The target was an archaeal ParE, the toxin of a type II toxin-antitoxin system called parDE. The binding site lay across several of its strands, the neighboring loops and the edge of a helix, and the binder was a nanobody of 118 residues.

Target sequence: MKICDSSGDEVQIMPFIVMLSPDAQKYLDSLDKKHIKNIKKHLKELEKGPFKPRAGCDIDIIGGSGRPPMYRLRIGNFRAVYFVDGNTVYITDLFPKKRDSAYREN

Starting nanobody: QVQLQESGGGLVQAGGSLRLSCTTSGFTSSLFGLSWFRQAPGEEREFVGRIIIFNGSARYADSVKGRFTISRDNAKNTFYLQMNSLKTEDTAVYYCAAFDSKKLYYYWGQGTQVTVSS

Predicted complex (target, then binder):
Amino acid sequence: MKICDSSGDEVQIMPFIVMLSPDAQKYLDSLDKKHIKNIKKHLKELEKGPFKPRAGCDIDIIGGSGRPPMYRLRIGNFRAVYFVDGNTVYITDLFPKKRDSAYREN
Amino acid sequence: QVQLQESGGGLVQAGGSLRLSCTTSGFTSSLFGLSWFRQAPGEEREFVGRIIIFNGSARYADSVKGRFTISRDNAKNTFYLQMNSLKTEDTAVYYCAAFDSKKLYYYWGQGTQVTVSS
């Protein structure tokens, strides 16, 4: 199976599917329309590649070595935490910047 | 705190079946996924399969697809790995691992040995 990367000339044949957890969806629905629109725009960019930071995708890896990676997408004053399982990007949490600490709580 | 314990490992002939259990205690609503991994001597730990807790979606490594199935018993907080049509290549220590998406933390079991003889 051929794997396209974002740095090559080849385009990925099967884009990623982005899916929000119930908690992430609930938080998104609680925001005003301007924030919802902007957040959805940024999350849609993960369909093209959820791994590498680039213009419009402020991504970093979170979690310790030797563990399956988690990722964080910075969206202005918001943060989305996600996990990639096969071709699906699960947005496990969505929250405001002021809650972005090393030891997160629900 | 979440703790995981695998059970059900043992010796089985090729072509046989075995069901592993992963019993969770201290379960929290923030557990996002339950995964099975395996490790043969001298090899790196290999992904076997995963179930996403909130929607029940499961994904499997190509080497086990069609032969292994993950399921859950919500009443007992127990997850199962049903292994059918076992091959000698399936011989390994099998681990379950639970991912807490809020704490960004993986819990691991201690492993259970599966040995498939020809």

Every structure and binding outcome here was computed, not measured. Residues are numbered sequentially along each chain, without an antibody numbering scheme.

In the starting model, the nanobody's first two binding loops, CDR1 and CDR2, covered the target's aromatic Phe83 and Tyr90, while CDR3 reached its Met70 and Thr92. Around this patch, the target's acidic Asp23, Asp85 and Asp93 paired with basic binder side chains. Each design made two substitutions in the incumbent, the best design up to that point, so an outcome always belonged to the pair.

The first design combined F32M with L104S. Phe32 in CDR1 had rested against the target's Ser21, Phe83, Tyr90 and Thr92, and Leu104 in CDR3 against its Ile62 and Val81. With this pair, the binder ended up with weaker predicted binding. No reliable pose emerged, though giving up an aromatic ring and a leucine together plausibly removed too much nonpolar surface.

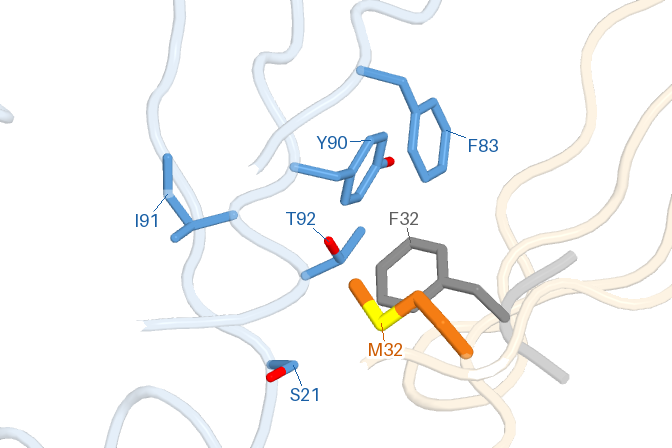
F32M is shown near the target's Ser21, Phe83, Tyr90 and Thr92, with the old side chain gray, the new one orange and target residues blue. Only one of the repeated predictions is pictured each time, with dashes for its possible hydrogen bonds; the description keeps to bonds found in a majority of the models.

Next came I52W and S101E. The binder's Ile52 had lain on the target's Phe83 and Tyr90, and the binder's Ser101 on target Thr92. The sequence containing both was predicted to bind more loosely, and it could not be placed with confidence. Tryptophan may have been too bulky, or glutamate unwelcome near an acidic surface.

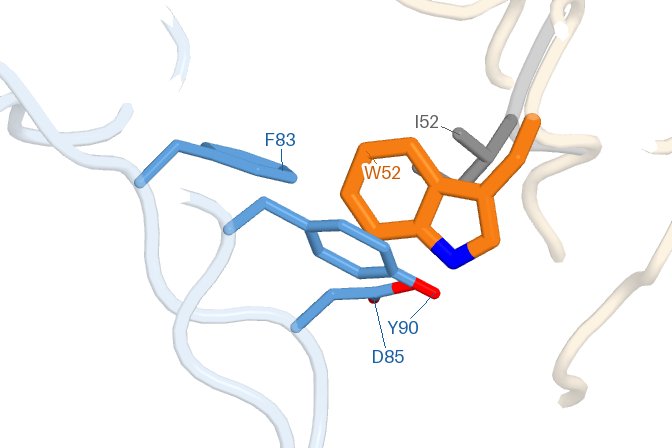
I52W is laid onto the incumbent's pose beside the target's Phe83, Asp85 and Tyr90.

G33F and S57V changed a CDR1 glycine with no steady target contact and a CDR2 serine that grazed the target's Tyr90. The prediction flagged affinity as sharply up, and this design became the incumbent. The new Phe33 packed against the target's Pro68 and Phe83, while the binder's Tyr106 let go of that proline. Val57 still only grazed the tyrosine. A ring filling unused space beside nonpolar residues is the likelier explanation, although neither substitution was tested alone.

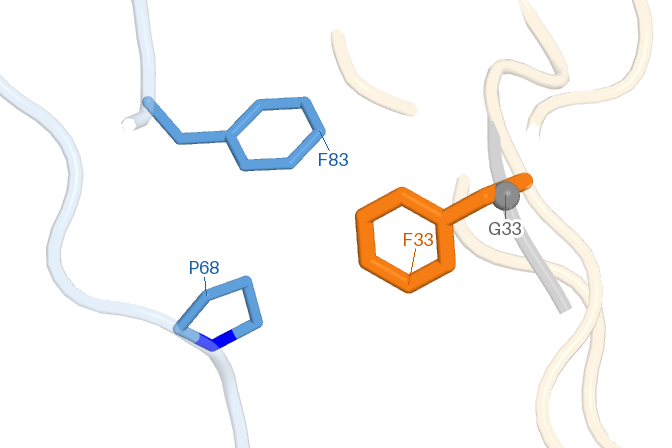
G33F is shown with the target's Pro68 and Phe83.

On that background, F32L and S101M replaced the ring touching the target's Ser21, Phe83, Tyr90 and Thr92, and the serine beside that same threonine. The substitutions reduced predicted affinity. Leu32 kept target Phe83 and Thr92 and gained Met70, but lost Ser21 and Tyr90, while Met101 found no new partner. The binder's Phe54, Arg59 and Tyr106 also shed contacts, suggesting that the fit had loosened beyond the altered positions.

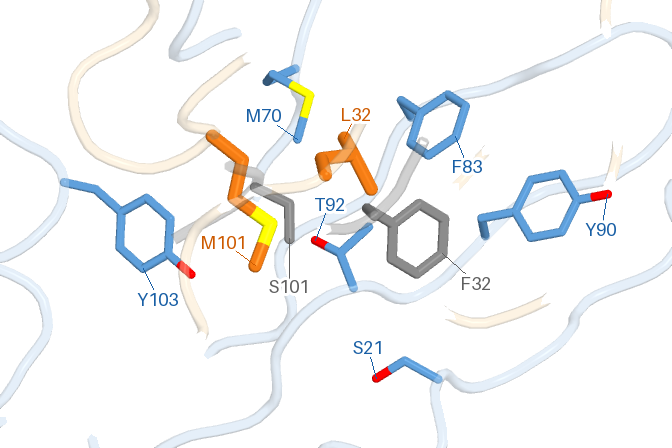
F32L and S101M are shown among the target's Ser21, Met70, Phe83, Tyr90 and Thr92.

F32L was then paired with R59Y. Arg59 in CDR2 had lain along the target's Asp85 and Gly86, forming a salt bridge, a pairing of opposite charges, with the aspartate. Checked in silico, this looked like a large downgrade. There was no trustworthy pose to inspect, but tyrosine has no positive charge, so a lost bridge may have compounded the loss of the Phe32 ring.

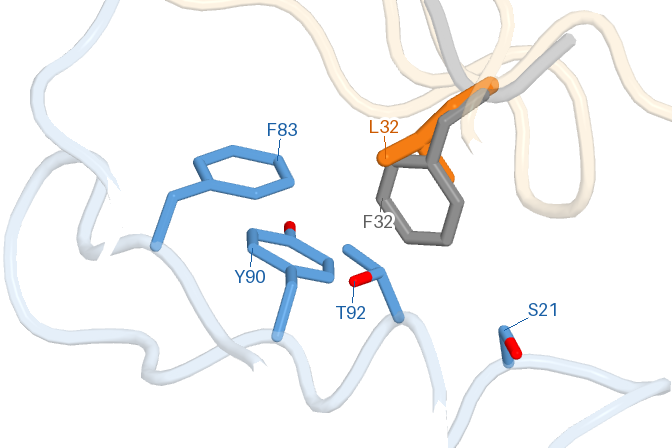
F32L is shown against the target's Ser21, Phe83, Tyr90 and Thr92.

Consider I52R with N55I, both in CDR2. Ile52 had covered the target's Phe83 and Tyr90, and Asn55 had hydrogen-bonded to that tyrosine. The pair badly hurt predicted binding and left the pose uncertain. Arginine would bring a charge onto an aromatic patch, and an isoleucine side chain cannot hydrogen-bond, so either could have been costly.

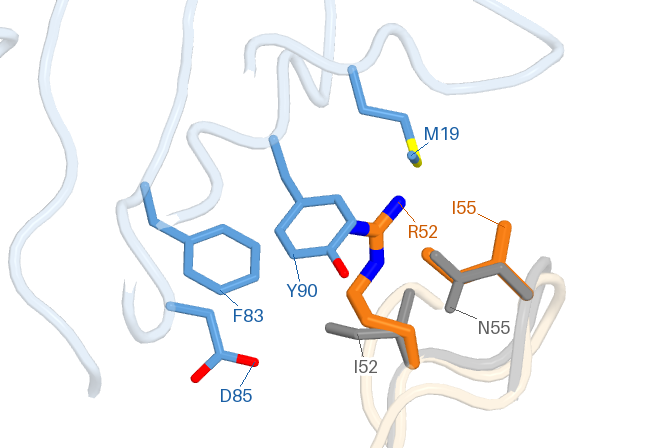
I52R and N55I are laid onto the incumbent's pose near the target's Met19, Phe83, Asp85 and Tyr90.

The next design carried S29Y and F54M. The binder's Ser29 had hydrogen-bonded to the target's Asp23, while its Phe54 had spanned target Met19, Ser21, Pro22 and Tyr90. As for modelled binding, it ended up far worse. Tyr29 made no steady contact, and Met54 held only the serine and proline. The missing hydrogen bond and the narrower coverage probably both mattered.

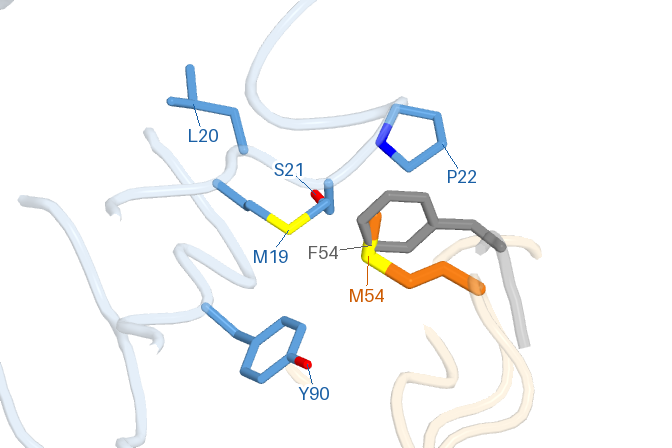
F54M is shown beside the target's Met19, Ser21, Pro22 and Tyr90.

R59H and S101Q altered the arginine bridging to the target's Asp85 and the serine resting on its Thr92. This sequence was predicted to bind about as tightly as the incumbent, which stayed in place. His59 packed against the aspartate and hydrogen-bonded to it, while Gln101 kept the threonine and added a hydrogen bond to target Asp23. These bonds, with some rearranged packing elsewhere, may have offset the lost salt bridge.

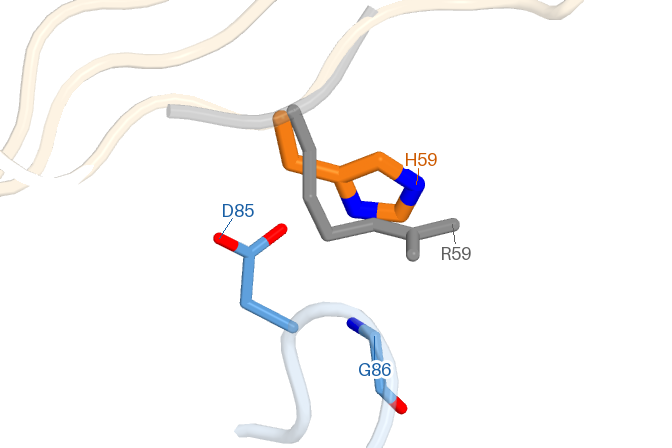
R59H is shown with the target's Asp85 and Gly86.

F54L and Y106M exchanged two binder rings, one spanning the target's Met19, Ser21, Pro22 and Tyr90, the other lying on its Arg67. Computed affinity came back sharply down. Met106 still reached the arginine, but Leu54 kept only the proline, and the binder's Phe32 slipped off target Ser21. Like methionine before it, leucine seemed unable to cover the surface that a flat ring had covered.

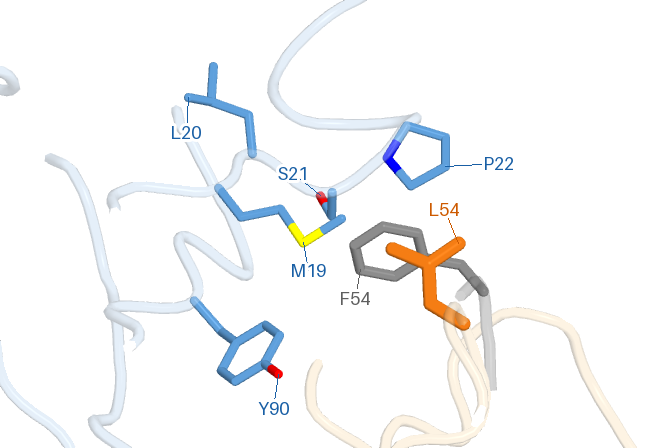
F54L is shown near the target's Met19, Ser21, Pro22 and Tyr90.

R50I came with F54Y, which added a hydroxyl to that same ring at position 54. The binder's Arg50 had formed its own salt bridge with the target's Asp85. The substitutions greatly reduced predicted affinity, and no dependable pose resulted. The lost charge is a reasonable suspect, so this design could not show whether the hydroxyl was tolerable.

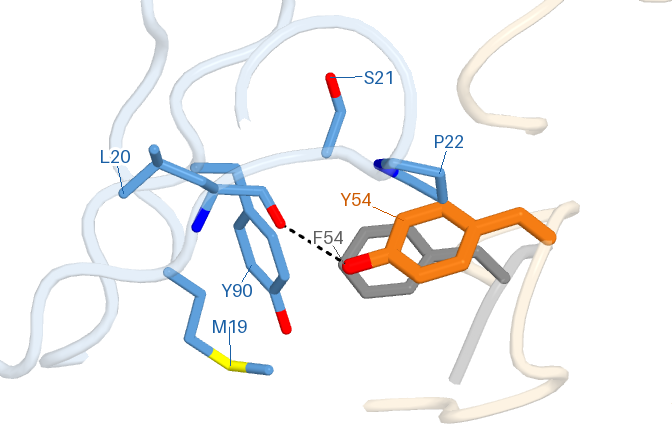
F54Y is shown with the target's Met19, Ser21, Pro22 and Tyr90.

R59A and K102V replaced two basic binder residues. Arg59 had bridged to the target's Asp85, whereas Lys102 in this incumbent only brushed target Asp93 and Tyr103. In the calculation, the pair looked like a major downgrade. Ala59 scarcely reached Asp85, and Val102 scarcely reached Asp93. Removing two positive charges, with no polar group in their place, probably weakened attraction to this acidic site.

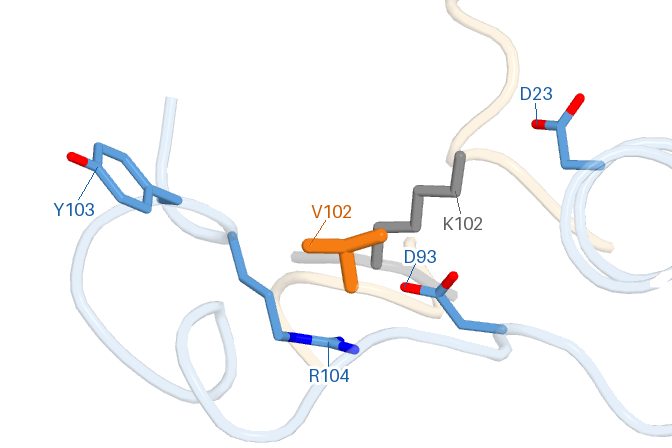
K102V is shown among the target's Asp23, Asp93, Tyr103 and Arg104.

Now take N55D with R59Y, which changed the asparagine bonded to the target's Tyr90 and the arginine paired with its Asp85. Together they hurt predicted binding. Asp55 kept the hydrogen bond and also packed on the target tyrosine, but Tyr59 made only glancing contact with Asp85. That points toward position 59, although the added negative charge may have contributed.

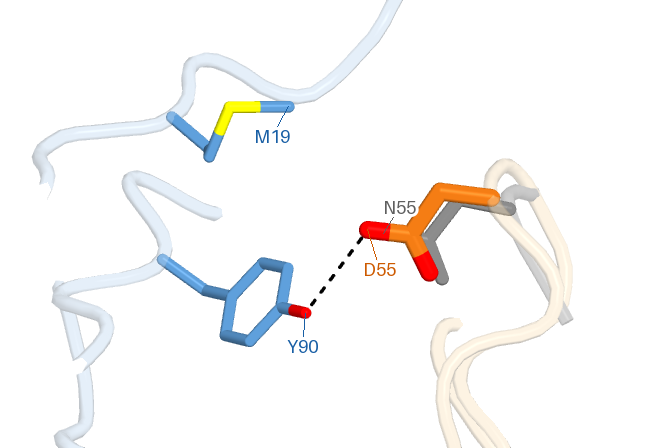
N55D is shown beside the target's Met19 and Tyr90.

F54I and V57F moved an aromatic ring along CDR2. Phe54 had covered the target's Met19, Ser21, Pro22 and Tyr90, while Val57 had only skimmed that tyrosine. The binder ended up far worse in predicted binding, without a settled pose. A ring at position 57 apparently did not stand in for one at 54, and may have caused crowding of its own.

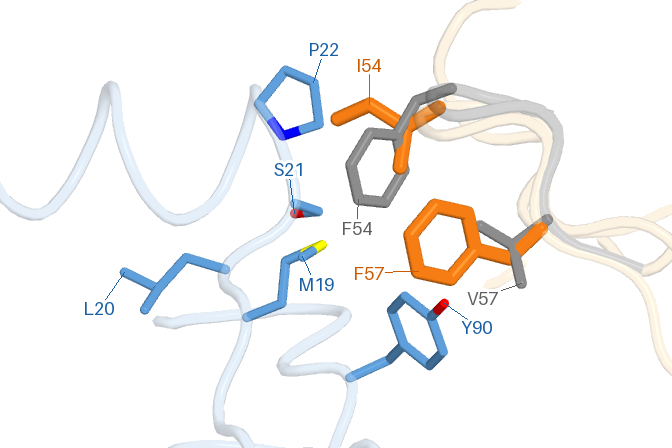
F54I and V57F are laid onto the incumbent's pose near the target's Met19, Ser21, Pro22 and Tyr90.

F99Y and L104I both fell in CDR3. Phe99 had touched the target's Arg67 and Met70, while Leu104 had packed against target Ile62 and Met70 and made a backbone hydrogen bond to that arginine. The sequence containing them was predicted to bind more tightly and became the incumbent.

The pose shifted. Tyr99 now lay on the target's Met70 and Thr92, and Ile104 met the target's C-terminal tail, packing on Tyr103 and pairing backbone to backbone with Arg104. The binder's Tyr105, Arg50 and Lys102 gained packing on target Arg104, Pro68 and Asp23, respectively. The gain plausibly came from this wider rearrangement, which cannot be assigned to either substitution alone.

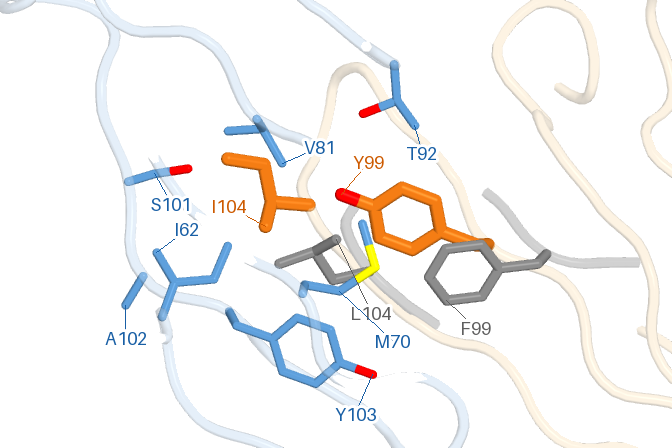
F99Y and L104I are shown among the target's Ile62, Met70, Val81, Thr92 and Tyr103.

From the new incumbent, F33L and Y107H changed the ring lying on the target's Pro68 and Phe83 and a CDR3 tyrosine that just reached its Asn106. Predicted affinity was flagged as steeply down, and the binder could not be positioned reliably. Since Tyr107 had touched so little, the result fits the idea that position 33 benefits from a full ring, without proving it.

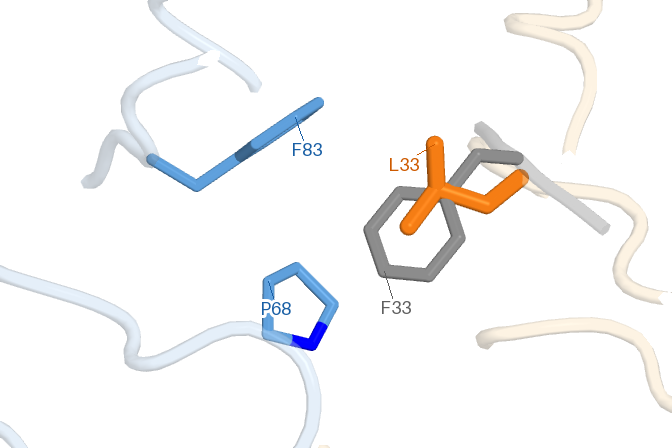
F33L is shown against the target's Pro68 and Phe83.

R50W and Y105D followed. The binder's Arg50 had touched the target's Pro68 and bridged to its Asp85, while binder Tyr105 had lain along the target's Arg104, Glu105 and Asn106. The substitutions cut expected affinity severely, leaving no credible pose. Tryptophan could not supply the salt bridge, and aspartate probably traded broad packing for repulsion from the tail's glutamate.

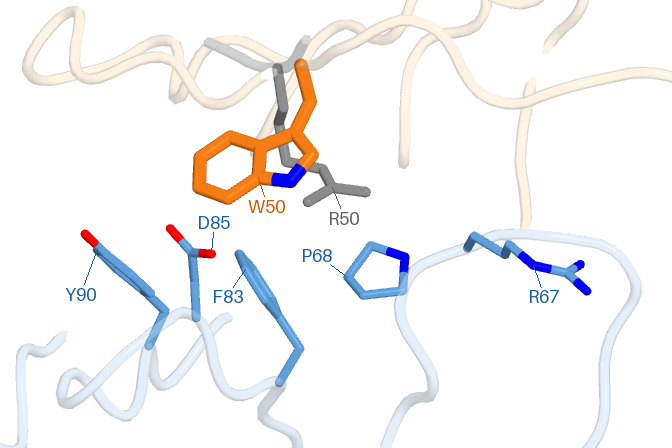
R50W is shown near the target's Arg67, Pro68, Phe83 and Asp85.

I52K and Y99M replaced the isoleucine on the target's Phe83 and Tyr90 and the tyrosine on its Met70 and Thr92. Checked computationally, this looked like a steep downgrade, with the pose unresolved. Lysine, like arginine earlier, may have been hard to bury against aromatic rings, though the missing ring at position 99 could also have mattered.

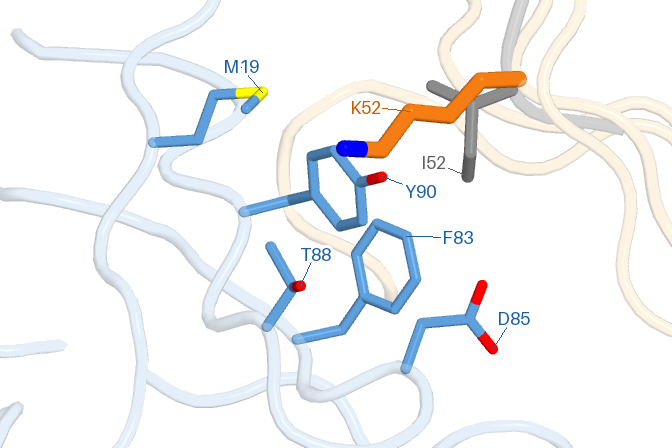
I52K is laid onto the incumbent's pose beside the target's Phe83, Asp85 and Tyr90.

Turn to I52W with K102N. The binder's Ile52 still sat on the target's aromatic pair, and its Lys102 now packed against target Asp23 and Asp93, forming a salt bridge with the latter. The pair did great harm to predicted binding, and no convincing pose was found. Excess bulk at position 52 and a lost charge pairing are both plausible causes.

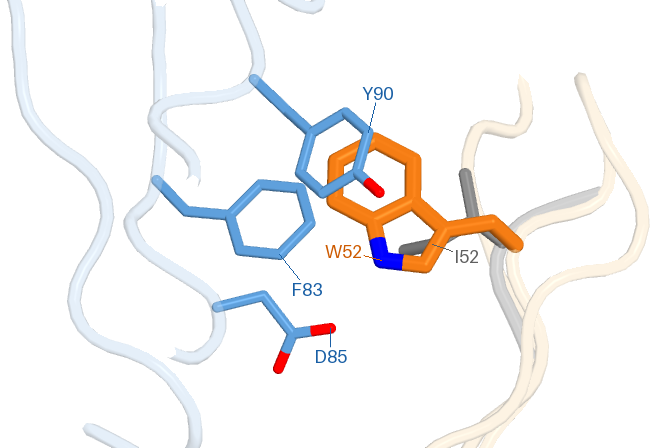
I52W is superimposed on the incumbent's pose with the target's Phe83, Asp85 and Tyr90.

F32Y and R59T changed the ring set among the target's Ser21, Phe83, Tyr90 and Thr92 and the arginine paired with its Asp85. As for this pair, predicted binding ended up far worse. Tyr32 kept the same partners, and Thr59 packed on and hydrogen-bonded to the aspartate. Elsewhere, the binder gained tail contacts, but its Phe54 lost target Met19 and Ser21. The new hydroxyl may have nudged the loops, but the contacts do not clearly explain so large a drop.

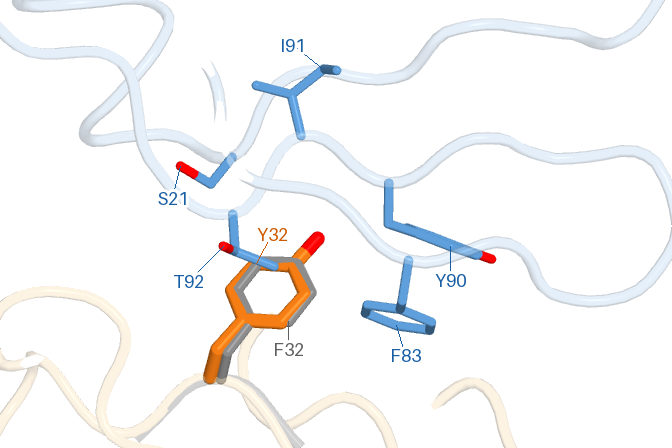
F32Y is shown among the target's Ser21, Phe83, Tyr90 and Thr92.

The best design overall carried G33F, S57V, F99Y and L104I. It had a confidently modelled interface and was predicted to bind far better than the starting nanobody.

Final nanobody: QVQLQESGGGLVQAGGSLRLSCTTSGFTSSLFFLSWFRQAPGEEREFVGRIIIFNGVARYADSVKGRFTISRDNAKNTFYLQMNSLKTEDTAVYYCAAYDSKKIYYYWGQGTQVTVSS

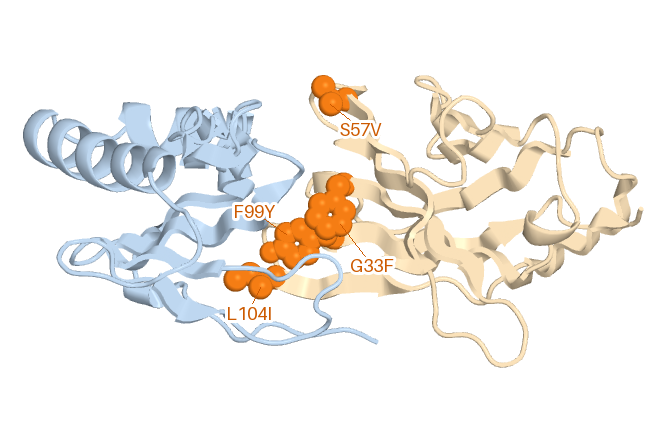
The whole final complex is shown with the target pale blue, the binder pale orange and the side chains that differ from the start as orange spheres.

The predictions favored a nonpolar center over the target's Phe83 and Tyr90, built from phenylalanines at binder positions 32, 33 and 54 and a compact isoleucine at 52. Around it, they favored positive charges, with the binder's Arg50 and Arg59 facing target Asp85 and its Lys102 facing target Asp93. Histidine at 59 was tolerated alongside glutamine at 101. In CDR3, the preferred arrangement set Tyr99 on the target's Met70 and Thr92, and laid Ile104, Tyr105 and Tyr106 along the target's tail through packing and backbone hydrogen bonds. The framework's Phe37 and Trp108 added contacts with target Arg67 and the tail, respectively.

The predictions disfavored designs that replaced any of the three central phenylalanines, even with tyrosine, put bulk or charge at position 52, or stripped basic residues from beside the target's aspartates. Because the substitutions came in pairs, these preferences are firmest where several designs agreed, as at binder positions 32, 52 and 54.